Biochemist: What is the target, and where does the binder sit on it?

Structural biologist: It is bacterial ferredoxin III, an iron-sulfur electron carrier. The binder, an antibody Fv, is modelled against a cysteine-bearing loop, neighboring helices with basic side chains, and a long acidic loop.

Biochemist: The target sequence is: MNKIVSYTRAGKPWAPRFIESIDIEKCLGCGRCYKVCGREVLELIEKPFEEEEDEFGDDMGNKVMSIVNRENCIGCEACAKACTRKCHVHIEL

The starting antibody is: VH: QVQLVESGGGVVQPGRSLRLSCAASGFTFSRKHMHWVRQAPGKGLEWVAVIGVKESKNYSVDSVKGRFTISRDNSKNTLFLQMNSLRAEDTAVYYCAKLIWGFGSKKKSAVWGQGTTVTVSS VL: QSVLTQPPSVSAAPGQKVTISCSGSSSIMGLFEVSWYQQLPGTAPKLLIYDNNKRASGIPDRFSGSKSGTSTTLGITGLQTGDEADYYCGTLGLFEPAIVFGGGTKLTVL

Computed backbone of the complex, before any changes:
Amino acid sequence: MNKIVSYTRAGKPWAPRFIESIDIEKCLGCGRCYKVCGREVLELIEKPFEEEEDEFGDDMGNKVMSIVNRENCIGCEACAKACTRKCHVHIEL
Amino acid sequence: QVQLVESGGGVVQPGRSLRLSCAASGFTFSRKHMHWVRQAPGKGLEWVAVIGVKESKNYSVDSVKGRFTISRDNSKNTLFLQMNSLRAEDTAVYYCAKLIWGFGSKKKSAVWGQGTTVTVSS
Amino acid sequence: QSVLTQPPSVSAAPGQKVTISCSGSSSIMGLFEVSWYQQLPGTAPKLLIYDNNKRASGIPDRFSGSKSGTSTTLGITGLQTGDEADYYCGTLGLFEPAIVFGGGTKLTVL
Repeated sequence: MNKIVSYTRAGKPWAPRFIESIDIEKCLGCGRCYKVCGREVLELIEKPFEEEEDEFGDDMGNKVMSIVNRENCIGCEACAKACTRKCHVHIEL
Repeated sequence: QVQLVESGGGVVQPGRSLRLSCAASGFTFSRKHMHWVRQAPGKGLEWVAVIGVKESKNYSVDSVKGRFTISRDNSKNTLFLQMNSLRAEDTAVYYCAKLIWGFGSKKKSAVWGQGTTVTVSS
Repeated sequence: QSVLTQPPSVSAAPGQKVTISCSGSSSIMGLFEVSWYQQLPGTAPKLLIYDNNKRASGIPDRFSGSKSGTSTTLGITGLQTGDEADYYCGTLGLFEPAIVFGGGTKLTVL
């Protein structure tokens, strides 16, 4: 099979690297990768809780990033670049 | 009453170490991301580090990476900052904080401690 | 050289209105919500505004926030001498650092 190749505006070839996985044990749940992607590849999800929300009602530490539509990924790696914990694994197809 | 109280600051020579502590009360500490933010004399705020509810989930700014370690003891509602190989540019008031992190929540809040002063000078 | 740019100072008389701007790159301001903090002399910061325009609990409505494009604004009406403080904008950052603050604006009430 031929490798997928993309090009810069100047015509320089570039090999896209598509999202393969996210290490949720590293993920801090900040949502930066979701915000930079914009292609509905990712979704911030809540892990199950055994307790009620507290007096703040905000960042309970239970959110992690999930891949929900990997087929929408164009291989730009913007999500990995935005991640301070290096949670994202990308591969060439 | 929600409260964060820092301690452990002091005057030290370059190359030495300090350990800062932050006692939390009035909220469910074990379920919150916690932060350290510093402010050099006469300067603005500089974010230093975050730790998630699991101690292994942490991140620090590049200027302190490898020298500072953020940690927590959820059984004692205490946040820590171990500061090694201190430099003059680390001189600041260090704040313990619960900050806004991420998105999607309808209500958001922040809580700051009063700060503890670290002075690194010869 | 903060990623978020604020004027270093602003001033106005008691009872007047003042605005404080916070500008950043389109990659930050186009993606992330802005918070505003008040730091009274010798004290810790206090949250005023989150999500660009929502007041934190206990903050009077004479404090307001807005966002347009790559710029956000904190507005303070009915200025009081007790409003003299440093004001910071803050947001999630890209790459590093994880959270970014503006350089701060000193408000003087004359």

Numbering is sequential along each chain, not by an antibody scheme. How should I read the results?

Structural biologist: Every structure and outcome here is a prediction, not a measurement. Each variant is compared with the parent sequence, the best design so far, and its swaps carry forward only if it improves on that parent.

Biochemist: What do heavy-chain S56E and K57E do in CDR-H2?

Structural biologist: They are predicted to destabilize the complex greatly. In the parent, the Ser56 backbone hydrogen-bonds to target Arg85, while Lys57 bonds to the target backbone at Ile24 and Cys27 and rests against Glu25 and Leu28. The variant cannot be placed reliably. Glutamate cannot donate lysine's hydrogen bonds and may repel target Glu25, though neither swap is tested alone.

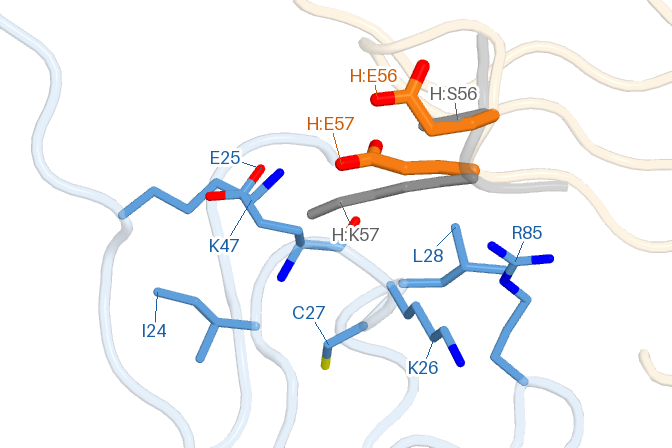
Heavy-chain S56E and K57E, old side chains gray and new ones orange, with target Ile24, Glu25, Cys27 and Arg85 in blue. In every panel, a dashed line is a polar contact in that particular model; a bond that most other predictions lack is treated as absent in the text.

Biochemist: And light-chain F32E, in CDR-L1?

Structural biologist: That variant is inferior by the score. Phe32 lies against target Arg32 and Lys35, whereas glutamate only grazes the arginine. An acid looks suited to these basic neighbors, but a ring covering their long hydrocarbon stems apparently serves better.

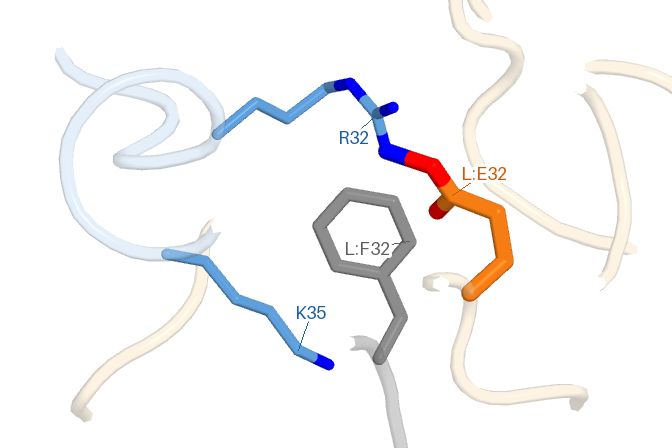
Light-chain F32E beside target Arg32 and Lys35.

Biochemist: How about heavy-chain H33F in CDR-H1 with light-chain G93P in CDR-L3?

Structural biologist: The predicted effect is negative. Phenylalanine touches target Leu28 and Gly61 but loses histidine's hydrogen bond to the Leu28 backbone. Proline, which restricts backbone geometry, loses glycine's backbone bond to target Arg32. Either loss could be responsible.

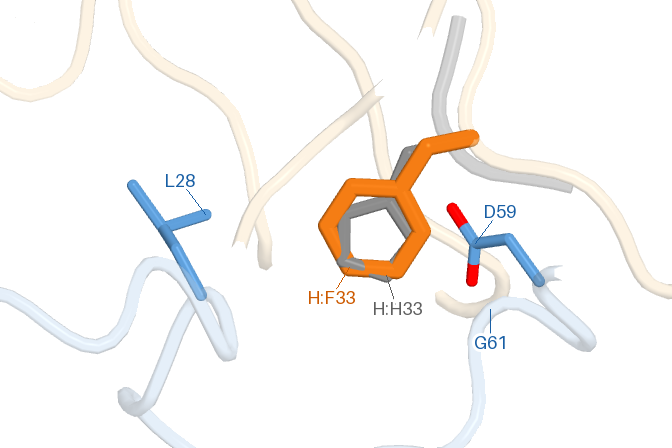
Heavy-chain H33F with target Leu28, Asp59 and Gly61.

Biochemist: What about heavy-chain R31N in CDR-H1 with light-chain N52D in CDR-L2?

Structural biologist: This pair is predicted to stabilize the complex, and both swaps enter the parent sequence. Arg31 contacts target Phe49 and forms a salt bridge with Glu51. Asparagine instead meets target Met60 and bonds backbone to backbone with Gly61. Heavy-chain Thr28, Lys106 and Lys107 also gain hydrogen bonds to the acidic loop, suggesting a closer fit. Light-chain position 52 has no consistent contact either way, so its share is unknown.

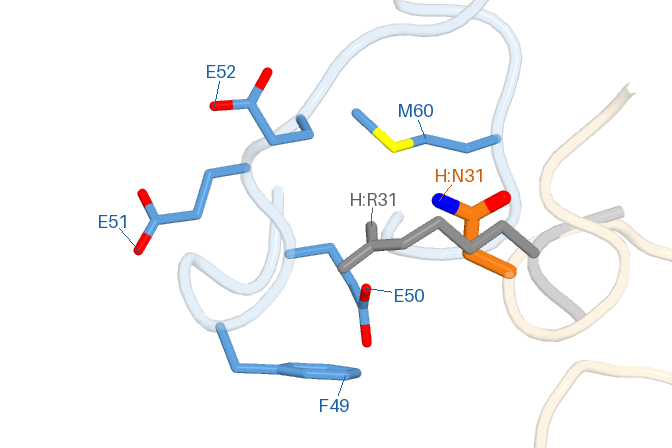
Heavy-chain R31N with target Phe49, Glu51 and Met60.

Biochemist: How do heavy-chain Y59F in CDR-H2 and K108L in CDR-H3 fare?

Structural biologist: By the score, the variant is inferior. Either ring at position 59 rests on target Thr84, and leucine contacts target Asp59 more fully than lysine does. Those contacts leave the decline unexplained, although removing a positive charge beside the acidic loop may matter.

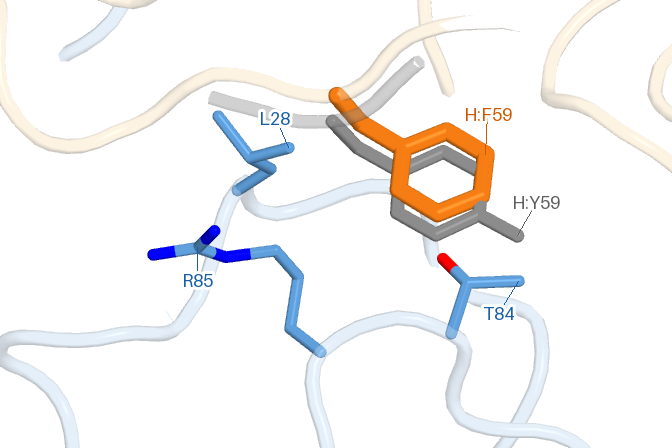
Heavy-chain Y59F near target Leu28, Thr84 and Arg85.

Biochemist: And heavy-chain F103L with S105R, both in CDR-H3?

Structural biologist: The predicted effect is strongly negative. Leucine keeps phenylalanine's target partners, Gly31, Tyr34, Lys35 and Leu44, but offers less surface. Ser105 nestles against target Asp58 and Asp59 and bonds to the Asp58 backbone; arginine holds Asp58 only through its own backbone. Heavy-chain Val2 and Thr28 lose acidic-loop contacts too. Arginine may be too bulky despite its charge, but the two effects cannot be separated.

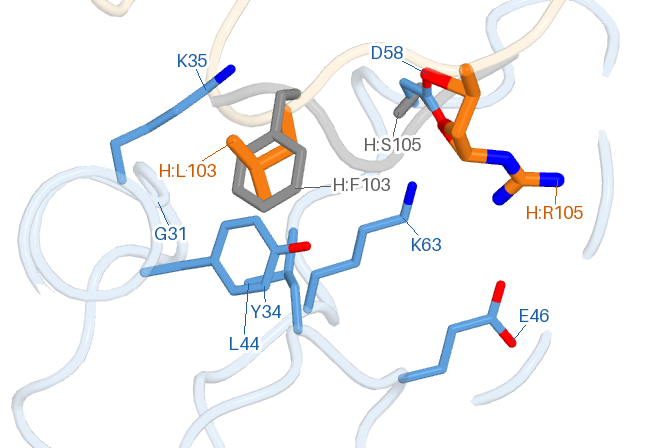
Heavy-chain F103L and S105R with target Tyr34, Lys35, Leu44 and Asp58.

Biochemist: What happens with light-chain F32Y?

Structural biologist: It is predicted to destabilize the complex severely. Phe32 sits against target Arg32 and Lys35, but with tyrosine no dependable arrangement emerges. Perhaps the added hydroxyl lacks room or a partner. Together with the glutamate result, this suggests a preference for a nonpolar ring.

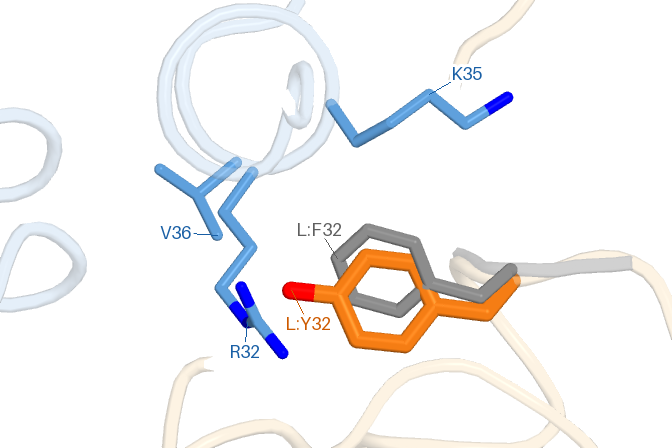
Light-chain F32Y with target Arg32, Lys35 and Val36.

Biochemist: What of heavy-chain W101Y in CDR-H3 with light-chain L31D in CDR-L1?

Structural biologist: That variant is far inferior by the score, and its position on the target is uncertain. In the parent, Trp101 covers target Leu28 and Cys30 and hydrogen-bonds to the Leu28 backbone, while Leu31 leans on target Lys35 and bonds to it through the main chain. Tyrosine puts its donor elsewhere and aspartate removes nonpolar surface, so both could contribute.

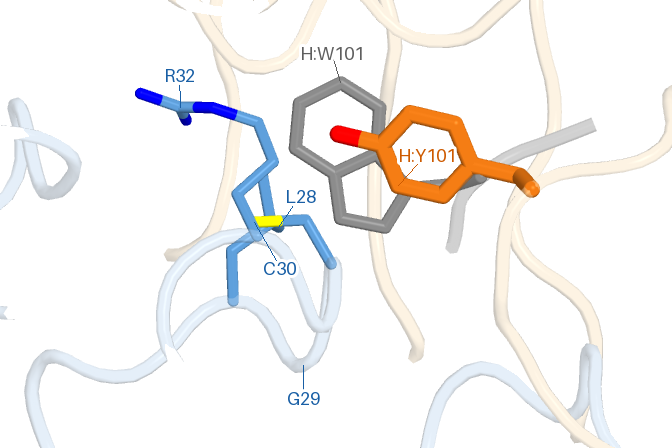
Heavy-chain W101Y beside target Leu28, Gly29 and Cys30.

Biochemist: And heavy-chain G104Q in CDR-H3 with light-chain L94W in CDR-L3?

Structural biologist: A large negative effect is predicted. Gly104 only brushes target Leu44, Asp58 and Lys63, whereas glutamine settles against Leu44. Tryptophan keeps leucine's contacts with target Val36 and Ala82. Neither explains the drop directly. Added bulk may shift the interface, since heavy-chain Lys57 loses target Leu28 and light-chain Leu92 loses target Cys30.

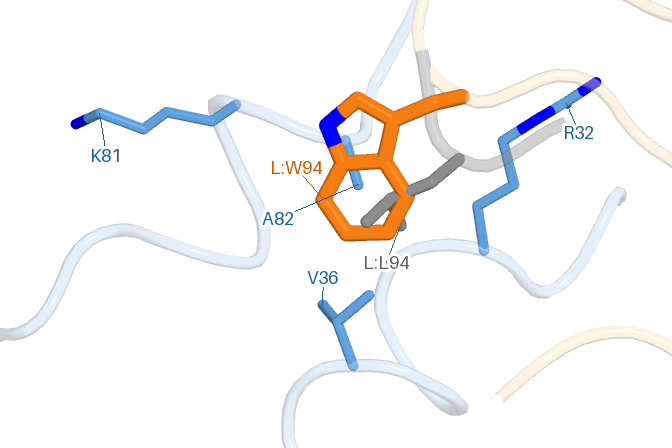
Light-chain L94W with target Arg32, Val36 and Ala82.

Biochemist: How does heavy-chain W101F do alongside light-chain L92G in CDR-L3?

Structural biologist: Together they are predicted to destabilize the complex greatly, leaving no trustworthy docking geometry. Phenylalanine lacks the ring NH that tryptophan can offer the target Leu28 backbone, and glycine removes the side chain touching target Cys30 and Arg32. Both plausibly weaken the same patch.

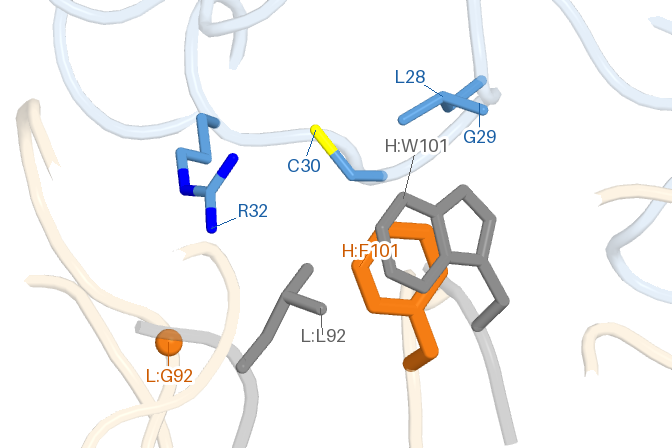
Heavy-chain W101F and light-chain L92G with target Leu28, Cys30 and Arg32.

Biochemist: What about heavy-chain K57N?

Structural biologist: It is superior by the score and becomes the parent sequence. Lysine bonds to the target backbone at Ile24 and Cys27. Asparagine does so at Glu25, Lys26 and Cys27, keeps contact with Leu28, and adds a hydrogen bond to target Arg85. An amide both donates and accepts, which probably suits a spot between backbone carbonyls and an arginine.

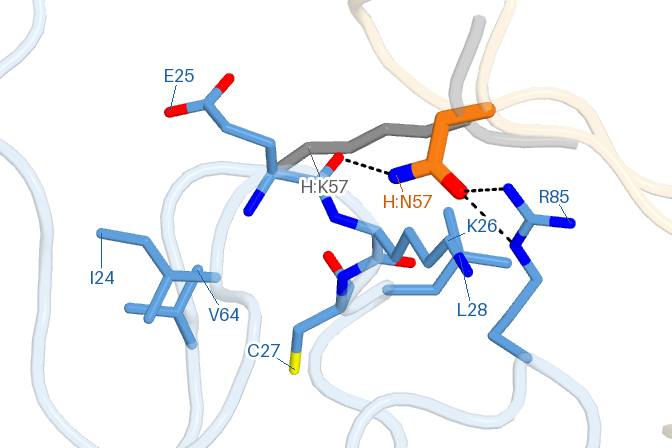
Heavy-chain K57N with target Glu25, Lys26, Cys27 and Arg85.

Biochemist: And heavy-chain N57E with Y59Q?

Structural biologist: Here the predicted effect is negative. Glutamate gives up asparagine's hydrogen bonds and brings a like charge near target Glu25. Glutamine keeps tyrosine's contact with target Thr84 and adds a hydrogen bond to it. Position 57 looks the likelier cause, though it is not isolated.

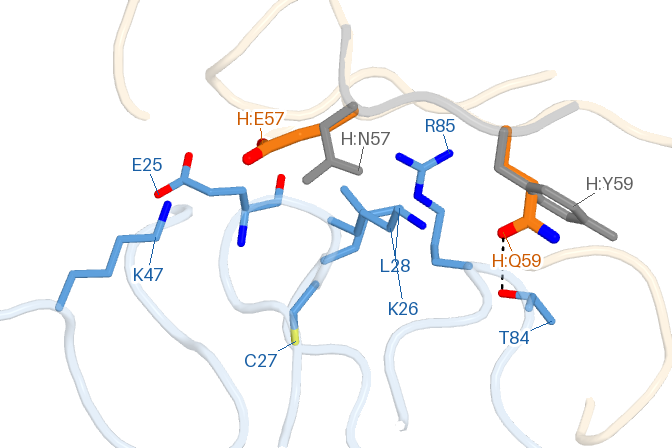
Heavy-chain N57E and Y59Q with target Glu25, Thr84 and Arg85.

Biochemist: What do heavy-chain E55S in CDR-H2 and light-chain A98G in CDR-L3 do?

Structural biologist: Their predicted effect is positive, so both carry forward. Heavy-chain position 55 has no lasting target contact, and light-chain position 98 only skims target Arg32, before and after. The benefit seems indirect: heavy-chain Tyr59, Lys98 and Lys107 gain contacts with target Arg85, Phe56 and Asp58, respectively. Others disappear, including the salt bridge from light-chain Glu33 to target Lys35, so the cause remains unclear.

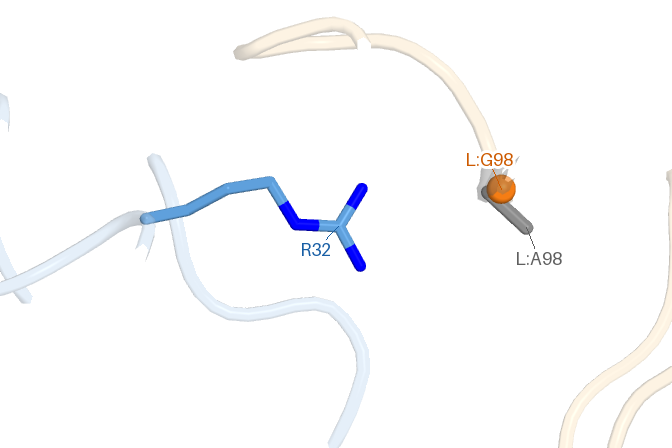
Light-chain A98G near target Arg32.

Biochemist: How does heavy-chain N57K fare in this background?

Structural biologist: It is predicted to destabilize the complex. Lysine resumes its bonds to the target backbone at Ile24 and Cys27, but asparagine's bond to target Arg85 disappears, as does the contact between heavy-chain Tyr59 and that arginine. Single swaps in both directions now favor asparagine.

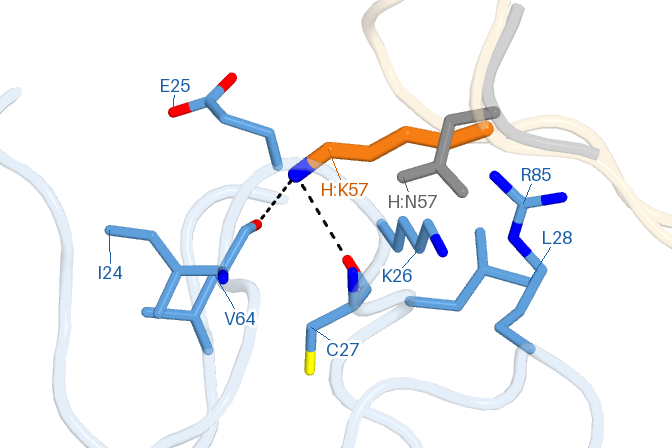
Heavy-chain N57K with target Ile24, Glu25, Cys27 and Arg85.

Biochemist: And heavy-chain W101M with light-chain G93Q?

Structural biologist: By the score, it is far inferior. Methionine scarcely reaches target Leu28 and Cys30 and loses tryptophan's hydrogen bond, while glutamine preserves glycine's backbone bond to target Arg32. That points toward the missing tryptophan, although each of its replacements comes with a second swap.

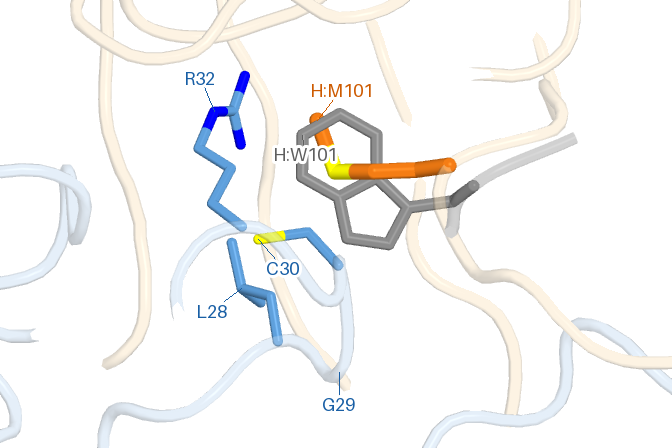
Heavy-chain W101M beside target Leu28, Gly29 and Cys30.

Biochemist: What happens with heavy-chain S105N and light-chain G98N?

Structural biologist: The predicted effect is sharply negative. Where Ser105 bonds to target Asp58 and fits against it and Asp59, Asn105 hardly meets Asp58. Heavy-chain Lys107 also loses contacts with that loop. Light-chain Asn98 gains a backbone bond to target Arg32, apparently without compensating. As with arginine, position 105 may lack room for more than serine.

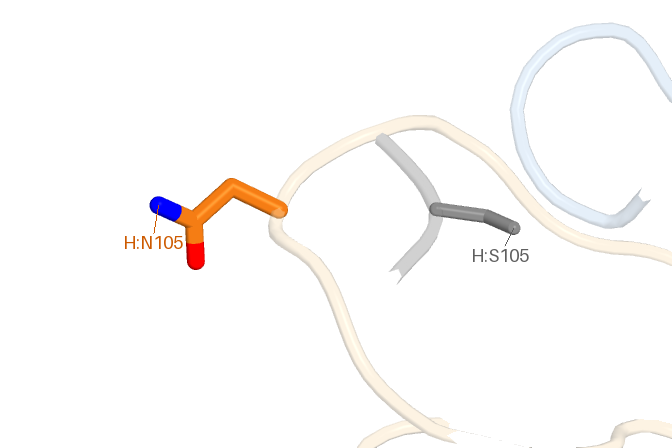
Heavy-chain S105N, with the old binder overlaid on the new pose.

Biochemist: How about light-chain E96D, in CDR-L3?

Structural biologist: The predicted effect is about neutral, so the parent sequence stays. Both residues hydrogen-bond to target Arg32 through their backbone, which may be why shortening the side chain matters little.

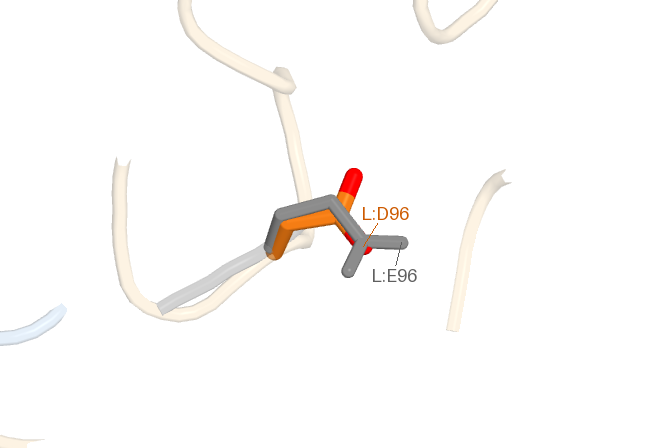
Light-chain E96D, with no target residue near enough to be drawn.

Biochemist: And heavy-chain F27N, in CDR-H1?

Structural biologist: That swap is predicted to destabilize the complex. Phe27 rests against target Phe56, whereas asparagine makes a backbone bond to target Glu55. Other polar contacts form nearby, but heavy-chain Asn31 loses target Met60 and Gly61. The aromatic pairing probably helps position the acidic loop.

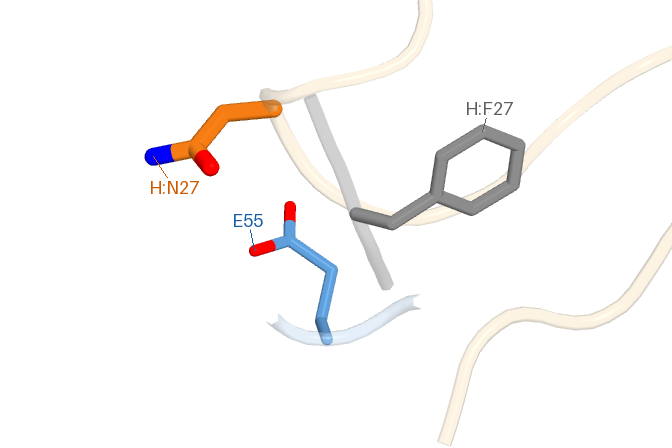
Heavy-chain F27N near target Glu55, with the old binder overlaid on the new pose.

Biochemist: Which design is best overall?

Structural biologist: The one carrying heavy-chain R31N, E55S and K57N with light-chain N52D and A98G. It is far superior to the start by the score, and its interface is predicted with confidence.

Its sequence is: VH: QVQLVESGGGVVQPGRSLRLSCAASGFTFSNKHMHWVRQAPGKGLEWVAVIGVKSSNNYSVDSVKGRFTISRDNSKNTLFLQMNSLRAEDTAVYYCAKLIWGFGSKKKSAVWGQGTTVTVSS VL: QSVLTQPPSVSAAPGQKVTISCSGSSSIMGLFEVSWYQQLPGTAPKLLIYDDNKRASGIPDRFSGSKSGTSTTLGITGLQTGDEADYYCGTLGLFEPGIVFGGGTKLTVL

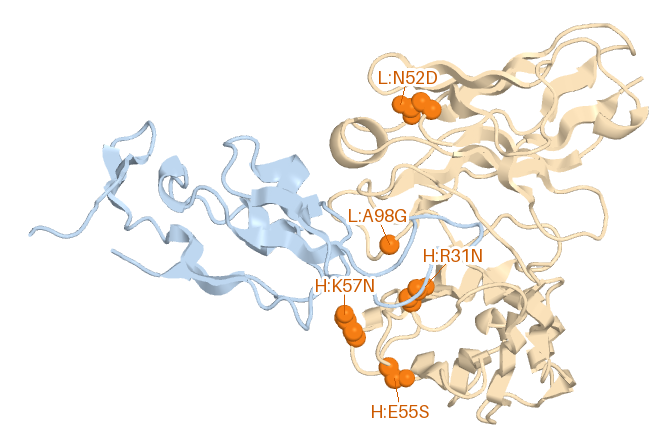
The whole final complex, target pale blue and binder pale orange, with side chains that differ from the start as orange spheres.

Biochemist: So what does this target want from a binder?

Structural biologist: At the cysteine-bearing loop, the predictions favor side chains that hydrogen-bond to the target backbone: most clearly heavy-chain Asn57, which also reaches target Arg85, and probably heavy-chain Trp101. Along the target's Arg32 and Lys35 helix, they favor nonpolar cover from light-chain Phe32, with support from heavy-chain Phe103 and light-chain Leu31, Leu92 and Leu94. At the acidic loop, they favor aromatic heavy-chain Phe27 against target Phe56, and compact polar residues at heavy-chain positions 31 and 105.

They disfavor glutamate or tyrosine at light-chain position 32. On the less certain evidence of paired swaps, they also disfavor an acid at heavy-chain position 57, replacing heavy-chain Trp101, and extra bulk at heavy-chain positions 104 and 105. Although the site is highly charged, close fit and backbone hydrogen bonds appear to be better guides than opposite charge alone.